Target, a DUF6980 family protein (possibly a single domain) from an unclassified Microbacterium: MDENDVMVPGTDATDPHSCPMMSTMVADPRFAVRYTPRDRSYAIEERGDHAPGDLRVVQRIDFCPWCGERLPTDLSEQWWDAVDRVTGGAYELGDPLTSLPEQYRTDAWWRGRFDDEGNPVLGPEP

Starting binder, a 114-residue nanobody: DVQLQESGGGLVQAGGSLRLSCAASGSSFGNLDAGWWRQAPGKEREFVARITYHGRTKLADSVKGRFTISIDSAENTLALQMNRLKPEDTAVYYCFAQDYDGYWGQGTQVTVSS

Here is the predicted structure of the unmutated complex.
């Protein structure tokens, strides 16, 4: 395996905020800073051990604690709009996320489609 | 173990009001999507209301104008205010909250007498 296969630390296509410290912290499971790709949100998780399926309490943050810049706006409202559209309104809170196409459980549905303010960057073609 | 625990159920006459609350045992709610479902005897579980962590709400048509869903950030609880109750609202009401996986409460009985 040569050196050209090594990813450069701090360059992260999954975390949209280009602060190397943020990228390091969300990638390290010892720290309670969380990035959720599905809705592009950043949060602080409650400390402690959690069994699978336990409710995790989180507090959303809007600013990077290390560089002080505003983080990209979360896309949870856009996610609900997209899911309602794709399912014809059939998906309800409490339905399994696995009943949705996989792209709506990851960043695939939004990556490259919204700016940092949550506005679409690709308009409908005529 | 974290559990969602409903409270506030009971027996009430038609036209009355009840307020349901939901709390996490041993932990507190954060900014999660959360909601209420209900199940009447002999019926499938049905959606009642949800609130996103941004505060965007949806209510089932059968309860619009009568029920209100809210989150109390200071108390970290989910609430369902139920007004002008009808016998058809009789059911076990379940709290639900979702981050990555979903979590159901144990349910609280609401009985509306005519």
């Amino acid at each position: 395996m040569d050196e050209n296969d090594v990813m450069v630390p701090g360059t992260d296509a999954t975390d949209p905020h280009s602060c190397p410290m943020m990228s390091t912290m969300v990638a390290d499971p010892r720290f309670a800073v969380r990035y959720t790709p599905r809705d592009r949100s950043y949060a602080i998780e409650e400390r402690g051990d959690h069994a699978p399926g336990d409710l995790r309490v989180v507090q959303r943050i809007d600013f990077c604690p290390w560089c002080g810049e505003r983080l990209p706006t979360d896309l949870s409202e856009q996610w609900w709009d997209a899911v309602d559209r794709v399912t014809g309104g059939a998906y309800e809170l409490g339905d399994p996320l696995t009943s949705l196409p996989e792209q709506y459980r990851t960043d695939a549905w939004w990556r490259g489609r919204f700016d940092d303010e949550g506005n679409p960057v690709l308009g409908p073609e005529p | 173990d974290v559990q969602l625990q409903e409270s506030g159920g009971g027996l009430v006459q038609a036209g009355g009001s009840l307020r349901l609350s939901c709390a996490a045992s041993g932990s507190s709610f954060g900014n999660l999507d959360a909601g209420w479902w209900r199940q009447a005897p002999g019926k499938e579980r049905e959606f009642v209301a949800r609130i996103t962590y941004h505060g965007r709400t949806k209510l089932a048509d059968s309860v619009k104008g009568r029920f209100t869903i809210s989150i109390d950030s200071a108390e970290n609880t989910l609430a369902l205010q139920m007004n002008r109750l009808k016998p058809e609202d009789t059911a076990v009401y379940y709290c639900f909250a979702q981050d990555y996986d979903g979590y159901w409460g144990q349910g609280t009985q609401v009985t509306v007498s005519s």

Residues are numbered sequentially along each chain, without antibody numbering. All structures and binding outcomes were computed, and no affinity measurement supports them.

In the starting model, the binder's CDR2 lay against the target's Asp74 and a helical stretch bearing Ser76, Glu77, Trp80 and Asp81. Framework and CDR3 side chains gathered around the target's Glu92–Gly94 loop, while the binder's Val2, Leu32 and Tyr103 met target Leu55 on another loop. Each variant was compared with the baseline, the best design up to that point.

## Variant 1: position 56

Tyrosine in place of CDR2 Arg56 yielded a binder predicted to grip the target less firmly than the starting design. Arginine had formed salt bridges with target Glu77 and Asp81, which a neutral ring cannot reproduce. No reliable pose emerged to show the cause, and arginine was kept.

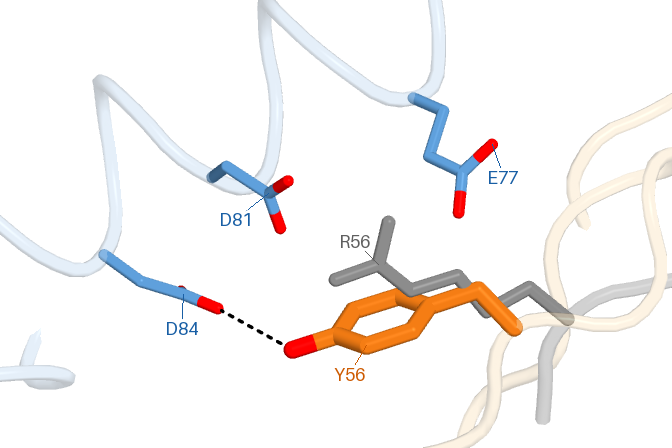
Tyrosine in place of binder Arg56 near target Glu77, Asp81 and Asp84, with the old side chain gray, the new one orange and target residues blue. Each close-up shows one of several predicted models, with close polar atoms joined by dashes; the text goes by what most predictions agree on, which may be fewer bonds.

## Variant 2: positions 35 and 103

The variant with tryptophan in place of Gly35 and asparagine in place of Tyr103 was a weaker predicted binder. Gly35 in CDR1 had grazed target Leu93, and Tyr103 in CDR3 had rested on target Gly53, Asp54 and Leu55. Tryptophan may have crowded the interface, but the pose was uncertain. Both changes were dropped.

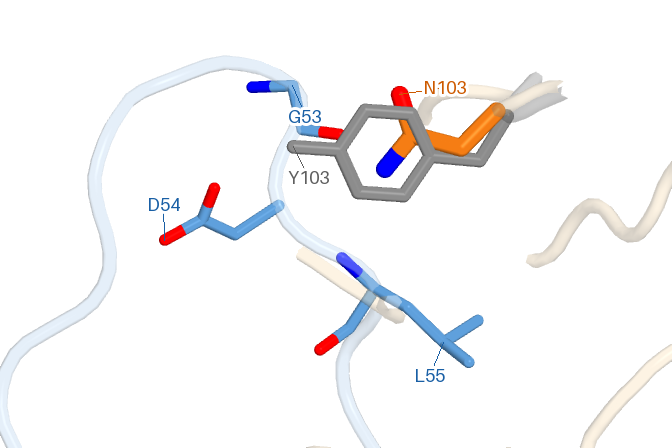
Asparagine in place of Tyr103, laid onto the earlier pose beside target Gly53, Asp54 and Leu55.

## Variant 3: positions 30 and 98

With isoleucine in place of Gly30 and valine in place of Gln98, the modelled binder appeared to underperform the baseline. Gly30 in CDR1 had made no lasting contact, whereas Gln98 in CDR3 had lain against target Leu93. The variant could not be placed reliably, and neither change was kept.

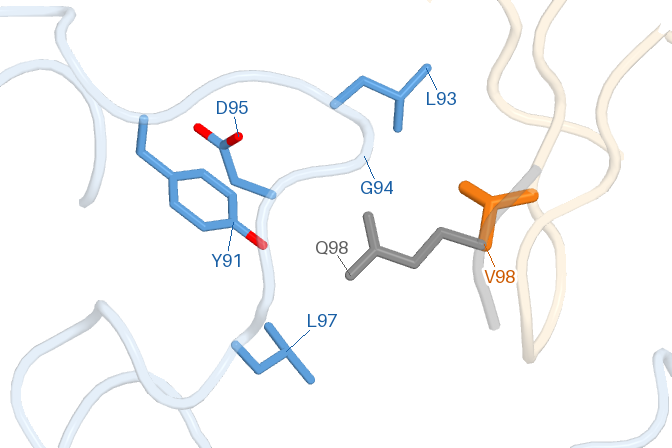
Valine in place of Gln98, with target Tyr91, Leu93, Gly94, Asp95 and Leu97.

## Variant 4: positions 53 and 103

Our calculations indicated that arginine in place of Tyr53, with asparagine in place of Tyr103, favored complex formation. Tyr53 in CDR2 had touched target Arg60 and Ser76 and hydrogen-bonded to Asp74; arginine found no stable partner. Asn103 retained only target Leu55, and binder Asp1 reached target Asp54. These contacts did not explain the gain, although arginine might have suited the nearby acids. The pair became the baseline.

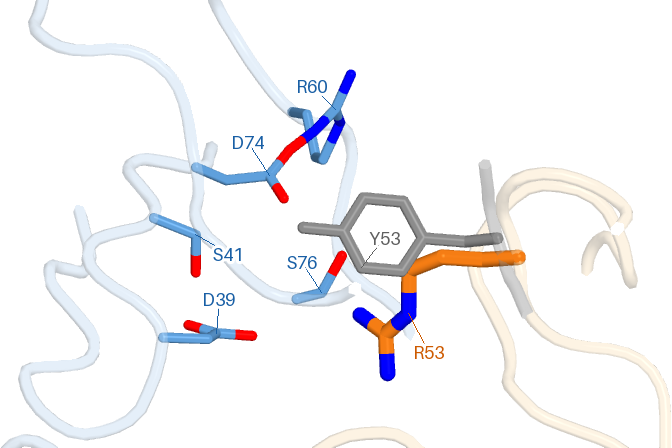
Arginine in place of Tyr53, with target Asp39, Ser41, Arg60, Asp74 and Ser76.

## Variant 5: position 100

Phenylalanine in place of CDR3 Tyr100 produced predicted binding equivalent to the baseline's. Tyrosine had hydrogen-bonded to target Arg34 and Thr36, while phenylalanine simply packed against both, suggesting that the hydroxyl added little. Tyrosine stayed.

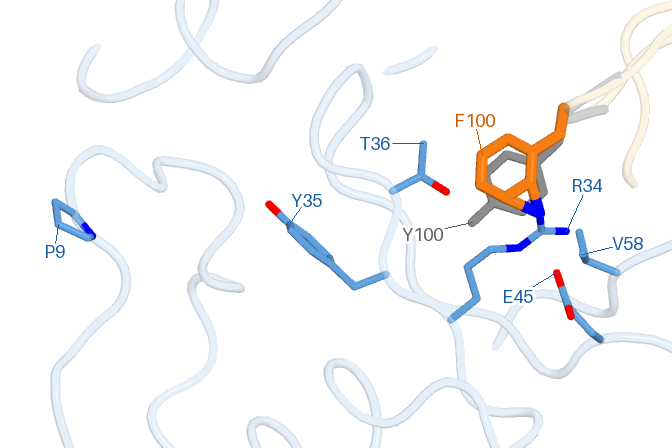
Phenylalanine in place of Tyr100, with target Arg34, Thr36, Glu45 and Val58.

## Variant 6: positions 32 and 52

Glutamine in place of Leu32 and isoleucine in place of Thr52 yielded a binder expected to hold the target less firmly. Gln32 lost leucine's nonpolar contact with target Leu55, although binder Tyr100 now touched it. Ile52 kept target Trp80 and added Glu77, but neighboring His54 lost its hydrogen bond to target Ser76, and binder Arg56 its packing on Glu77. Either site could have been responsible, and both reverted.

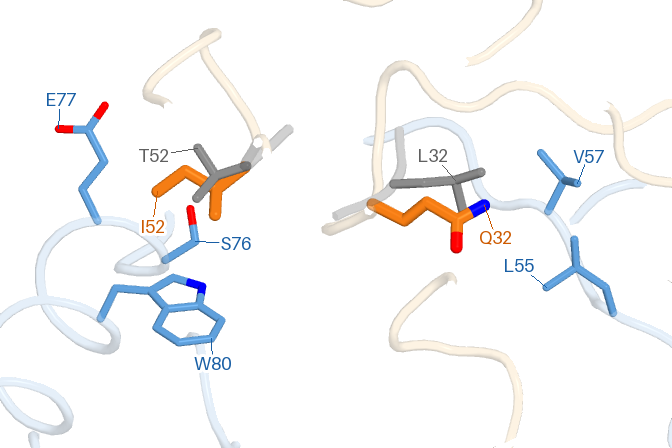
Isoleucine in place of Thr52 and glutamine in place of Leu32, with target Leu55, Ser76, Glu77 and Trp80.

## Variant 7: positions 56 and 103

The variant with glutamine in place of Arg56 and isoleucine in place of Asn103 was about level with the baseline in predicted binding. Gln56 still lay against target Glu77 and hydrogen-bonded to Asp81, while Ile103 kept target Leu55. A new salt bridge from binder Lys58 to target Asp84 may have offset those arginine had made. Neither change was adopted.

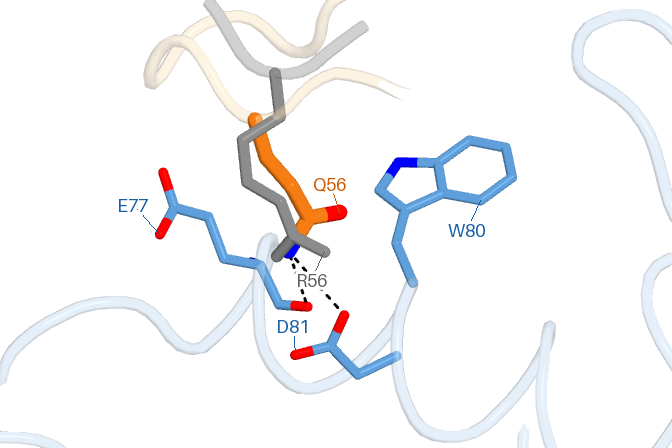
Glutamine in place of Arg56, with target Glu77, Trp80 and Asp81.

## Variant 8: position 96

With histidine in place of CDR3 Phe96, the binder appeared to match the baseline in the calculations. The smaller, more polar ring kept target Leu93 but lost Gly94. Gains elsewhere, including a hydrogen bond from binder Gln98 to target Tyr91, may have balanced the losses. Phenylalanine remained.

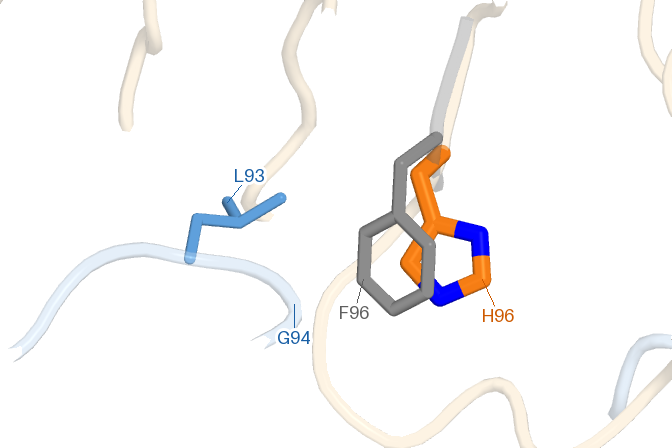
Histidine in place of Phe96, with target Leu93 and Gly94.

## Variant 9: positions 35 and 52

Calculations indicated that aspartate in place of Gly35, with leucine in place of Thr52, strongly disfavored complex formation. The original residues had sat by target Leu93 and Trp80, respectively. Burying a charge beside leucine could have been costly, but no dependable pose was obtained and the two effects could not be separated. Both were discarded.

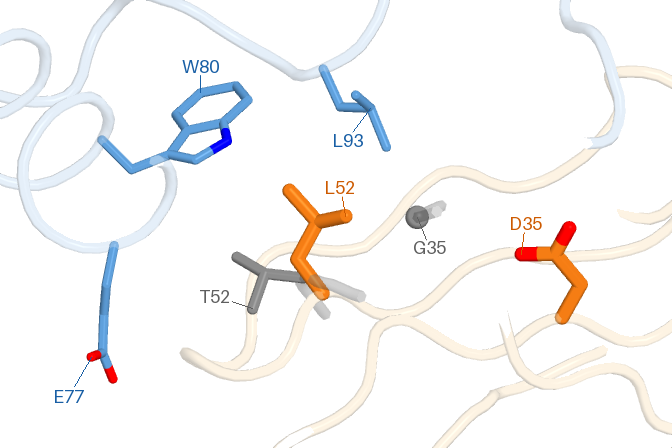
Leucine in place of Thr52 and aspartate in place of Gly35, with target Glu77, Trp80 and Leu93.

## Variant 10: position 98

Glutamate in place of Gln98 produced essentially equivalent predicted binding. Both side chains packed against target Leu93, suggesting that their shared length and shape mattered more than charge. Glutamine was retained.

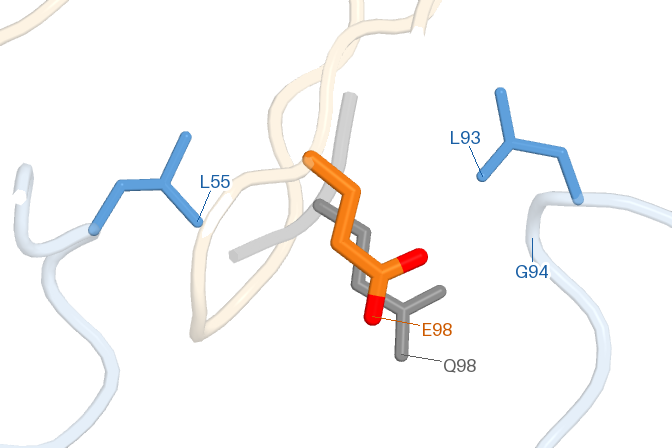
Glutamate in place of Gln98, with target Leu55, Leu93 and Gly94.

## Variant 11: positions 99 and 100

Glutamine in place of Asp99 and tryptophan in place of Tyr100 yielded a binder predicted to grip about as firmly as the baseline. Gln99 lost a hydrogen bond to the target's Val58 backbone but touched both Val57 and Val58. Trp100 still met target Arg34 and Thr36 and spread onto Glu45, Arg56 and Val58. The wider footprint brought no evident benefit, and the baseline stood.

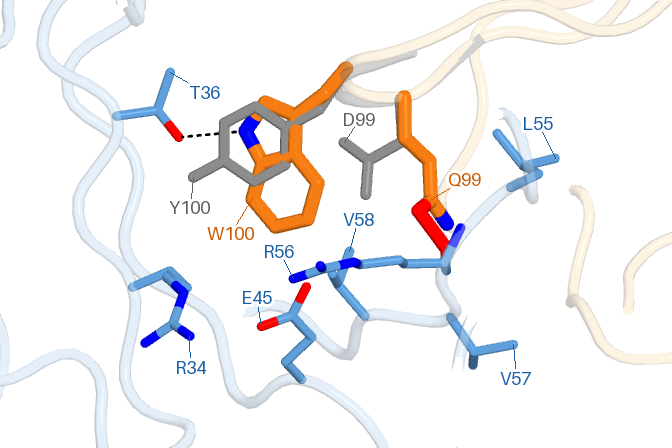
Tryptophan in place of Tyr100 and glutamine in place of Asp99, with target Arg34, Thr36, Glu45 and Leu55–Val58.

## Variant 12: position 50

The variant with glycine in place of CDR2 Arg50 was little different from the baseline in computed binding. Glycine gave up packing on target Trp80 and Leu93 and a salt bridge to Asp84. Binder Arg56 apparently compensated, trading its salt bridge with Glu77 for one with Asp84 and reaching Trp80. Arg50 was kept.

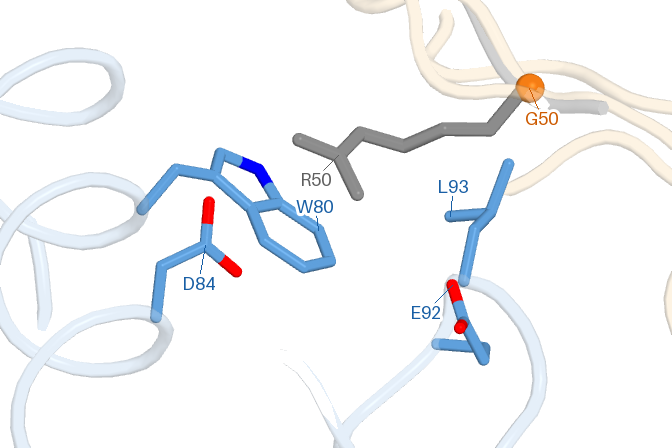
Glycine in place of Arg50, with target Trp80, Asp84, Glu92 and Leu93.

## Variant 13: position 101

With proline in place of CDR3 Asp101, the modelled binder appeared to outbind the baseline. Aspartate had only brushed target Asp54 and Leu55, whereas proline packed along target Leu55, Arg56 and Val57. The pose shifted: the binder's Gly26 backbone hydrogen-bonded to target Gln59, its Asn31 did so to the Arg60 backbone, and its Asp1 left the like-charged target Asp54. A rigid, nonpolar ring plausibly suited this loop better than an acid. Proline was carried forward.

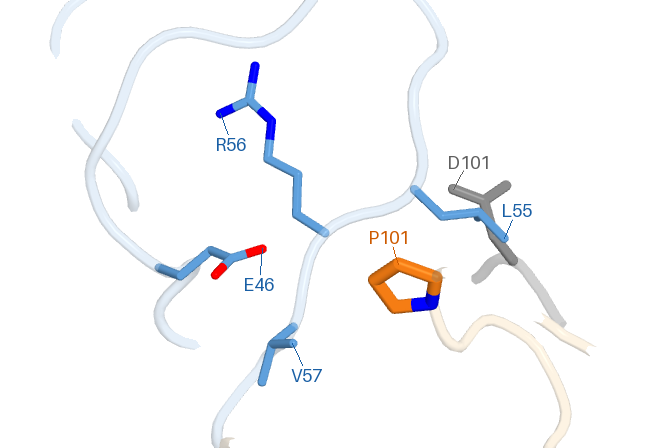
Proline in place of Asp101 near target Glu46, Leu55, Arg56 and Val57, with the old binder laid onto the new pose.

## Variant 14: positions 27 and 101

The calculations indicated that alanine in place of Ser27, with valine in place of Pro101, disfavored complex formation. Position 27 in CDR1 made only glancing contact either way. Valine merely skimmed target Gly53 and Leu55, and the hydrogen bonds from binder Gly26 and Asn31 disappeared. Proline's shape may thus have mattered beyond its hydrophobicity, though alanine could have contributed. Both changes were rejected.

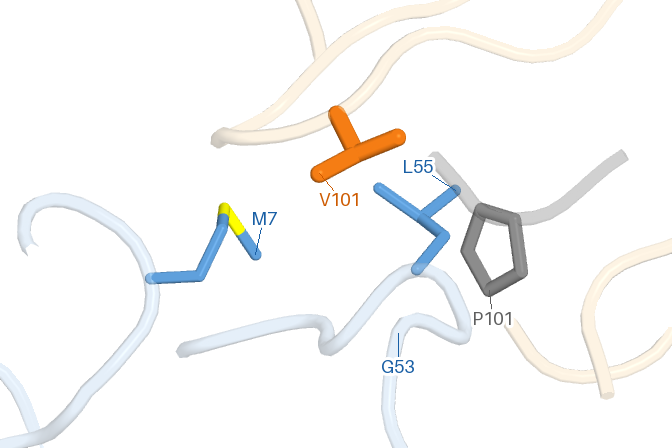
Valine in place of Pro101 near target Met7, Gly53 and Leu55, with the old binder laid onto the new pose.

## Variant 15: position 100

Glutamine in place of Tyr100 produced looser predicted binding. Tyrosine had by now only grazed target Leu55 and Val57, and glutamine scarcely reached target Leu97. However, binder Asp99 lost a salt bridge to target Arg38, Pro101 lost target Val57, and Gly26 lost target Gln59. Since phenylalanine and tryptophan had been tolerated earlier, an aromatic ring may have helped position CDR3. Tyrosine stayed.

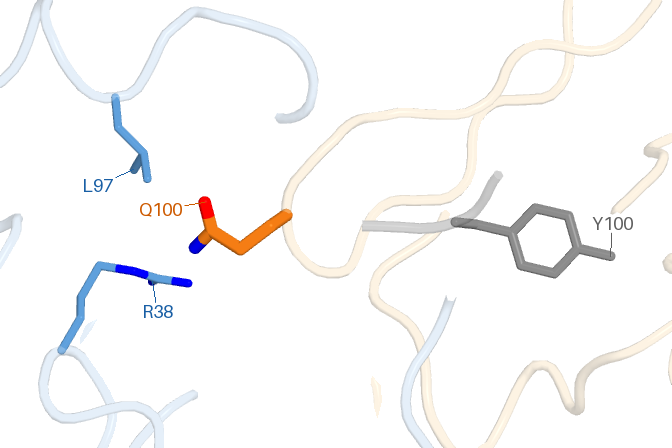
Glutamine in place of Tyr100 with target Arg38 and Leu97, the old binder laid onto the new pose.

## Variant 16: position 56

Lysine in place of Arg56 yielded a binder predicted to grip the target more firmly. Lysine packed against target Glu77 and Asp81 but formed a salt bridge only with Asp81, where arginine had bridged both. The slimmer side chain may have fitted the helix better, although the contacts gave no clear explanation. Lysine entered the baseline.

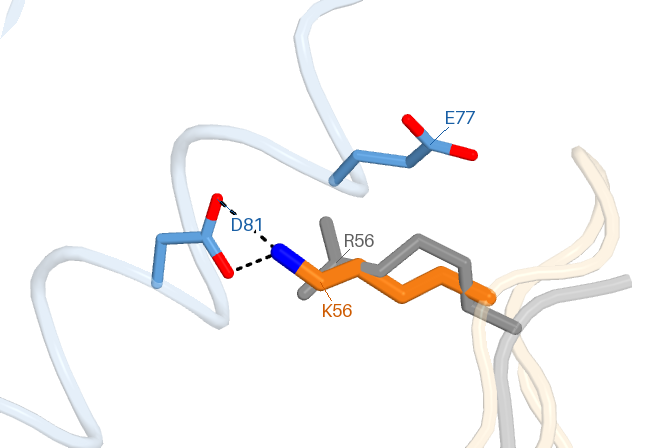
Lysine in place of Arg56, with target Glu77 and Asp81.

## Variant 17: positions 52 and 56

The variant with glutamate in place of Thr52 and histidine in place of Lys56 was a stronger predicted binder. Glu52 kept threonine's packing on target Glu77 and Trp80 and added hydrogen bonds to Ser76 and the Glu77 backbone, despite lying near Glu77's like charge. His56 gave up target Asp81 and hydrogen-bonded to Glu77, while binder Asp33 gained a bond to Ser76. This network may have outweighed the repulsion and the lost salt bridge. The changes were adopted together, their separate effects unknown.

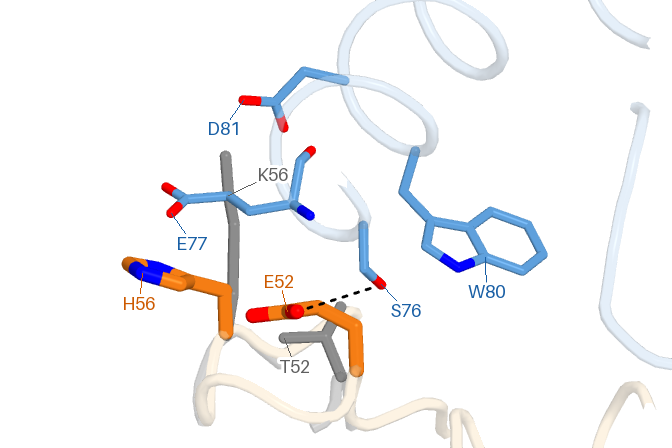
Glutamate in place of Thr52 and histidine in place of Lys56, with target Ser76, Glu77, Trp80 and Asp81.

## Variant 18: position 98

With valine in place of Gln98, the modelled binder fell far short of the baseline. Valine still touched target Leu93, but binder Asp99 lost its salt bridge to target Arg38, and Pro101 lost target Leu55. The short, branched side chain may have distorted CDR3, consistent with variant 3 and with the tolerance of glutamate. Glutamine was retained.

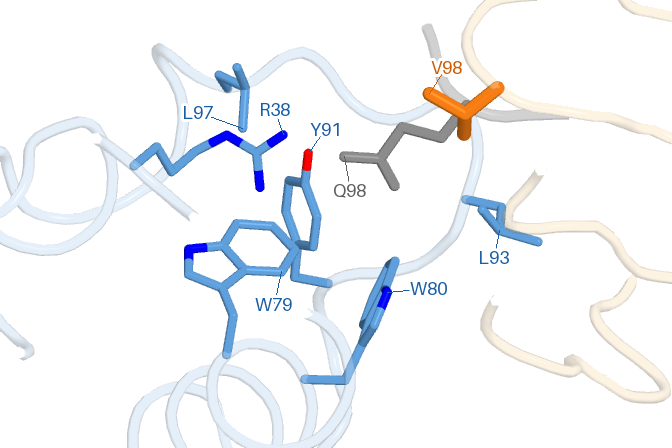
Valine in place of Gln98, with target Arg38, Trp79, Trp80, Tyr91, Leu93 and Leu97.

## The resulting design

Variant 17 was the best overall, with a confidently modelled interface and far stronger predicted binding than the starting design. It differed from the start at Glu52, Arg53, His56, Pro101 and Asn103.

Final sequence: DVQLQESGGGLVQAGGSLRLSCAASGSSFGNLDAGWWRQAPGKEREFVARIERHGHTKLADSVKGRFTISIDSAENTLALQMNRLKPEDTAVYYCFAQDYPGNWGQGTQVTVSS

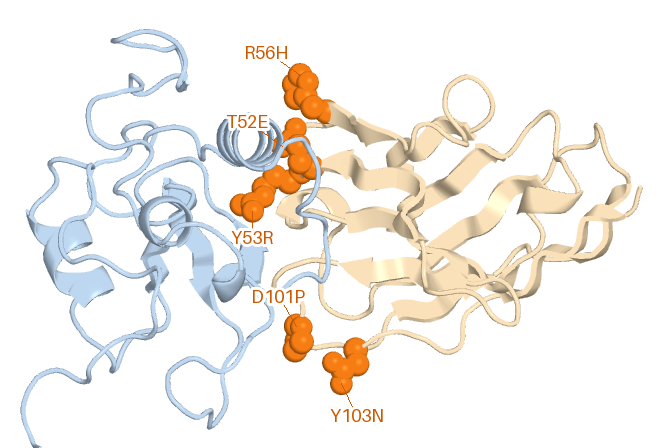
The final complex, with the target pale blue, the binder pale orange and side chains that differ from the start as orange spheres.

Along the target's Asp74–Trp80 stretch, the predictions favored polar partners: binder Asp33, Glu52, His54 and His56 all made hydrogen bonds there. Position 56 did not require a positive charge, but tyrosine fared poorly. Binder Arg53 ultimately formed salt bridges with target Asp39 and Asp74, despite nearby Arg38 and Arg60. Binder Lys58 and Arg50 paired with target Asp84 and Glu92, although Arg50 had been dispensable while binder Arg56 was present.

Around the target's Glu92–Gly94 loop, the favored design packed Trp37, Phe47, Phe96 and Gln98, and position 98 accepted a long, polar side chain. At target Leu55–Val57, the predictions favored proline at binder position 101 with an aromatic residue at 100, in a pose where CDR1 hydrogen-bonded to target Gln59 and Arg60 and Asp99 paired with target Arg38.

The predictions argued most strongly against valine at 98, and also against glutamine at 100 and tyrosine at 56. Bulk or charge at 35, isoleucine or leucine at 52, glutamine at 32 and valine at 101 were disfavored only in paired changes, and so remained less certain liabilities.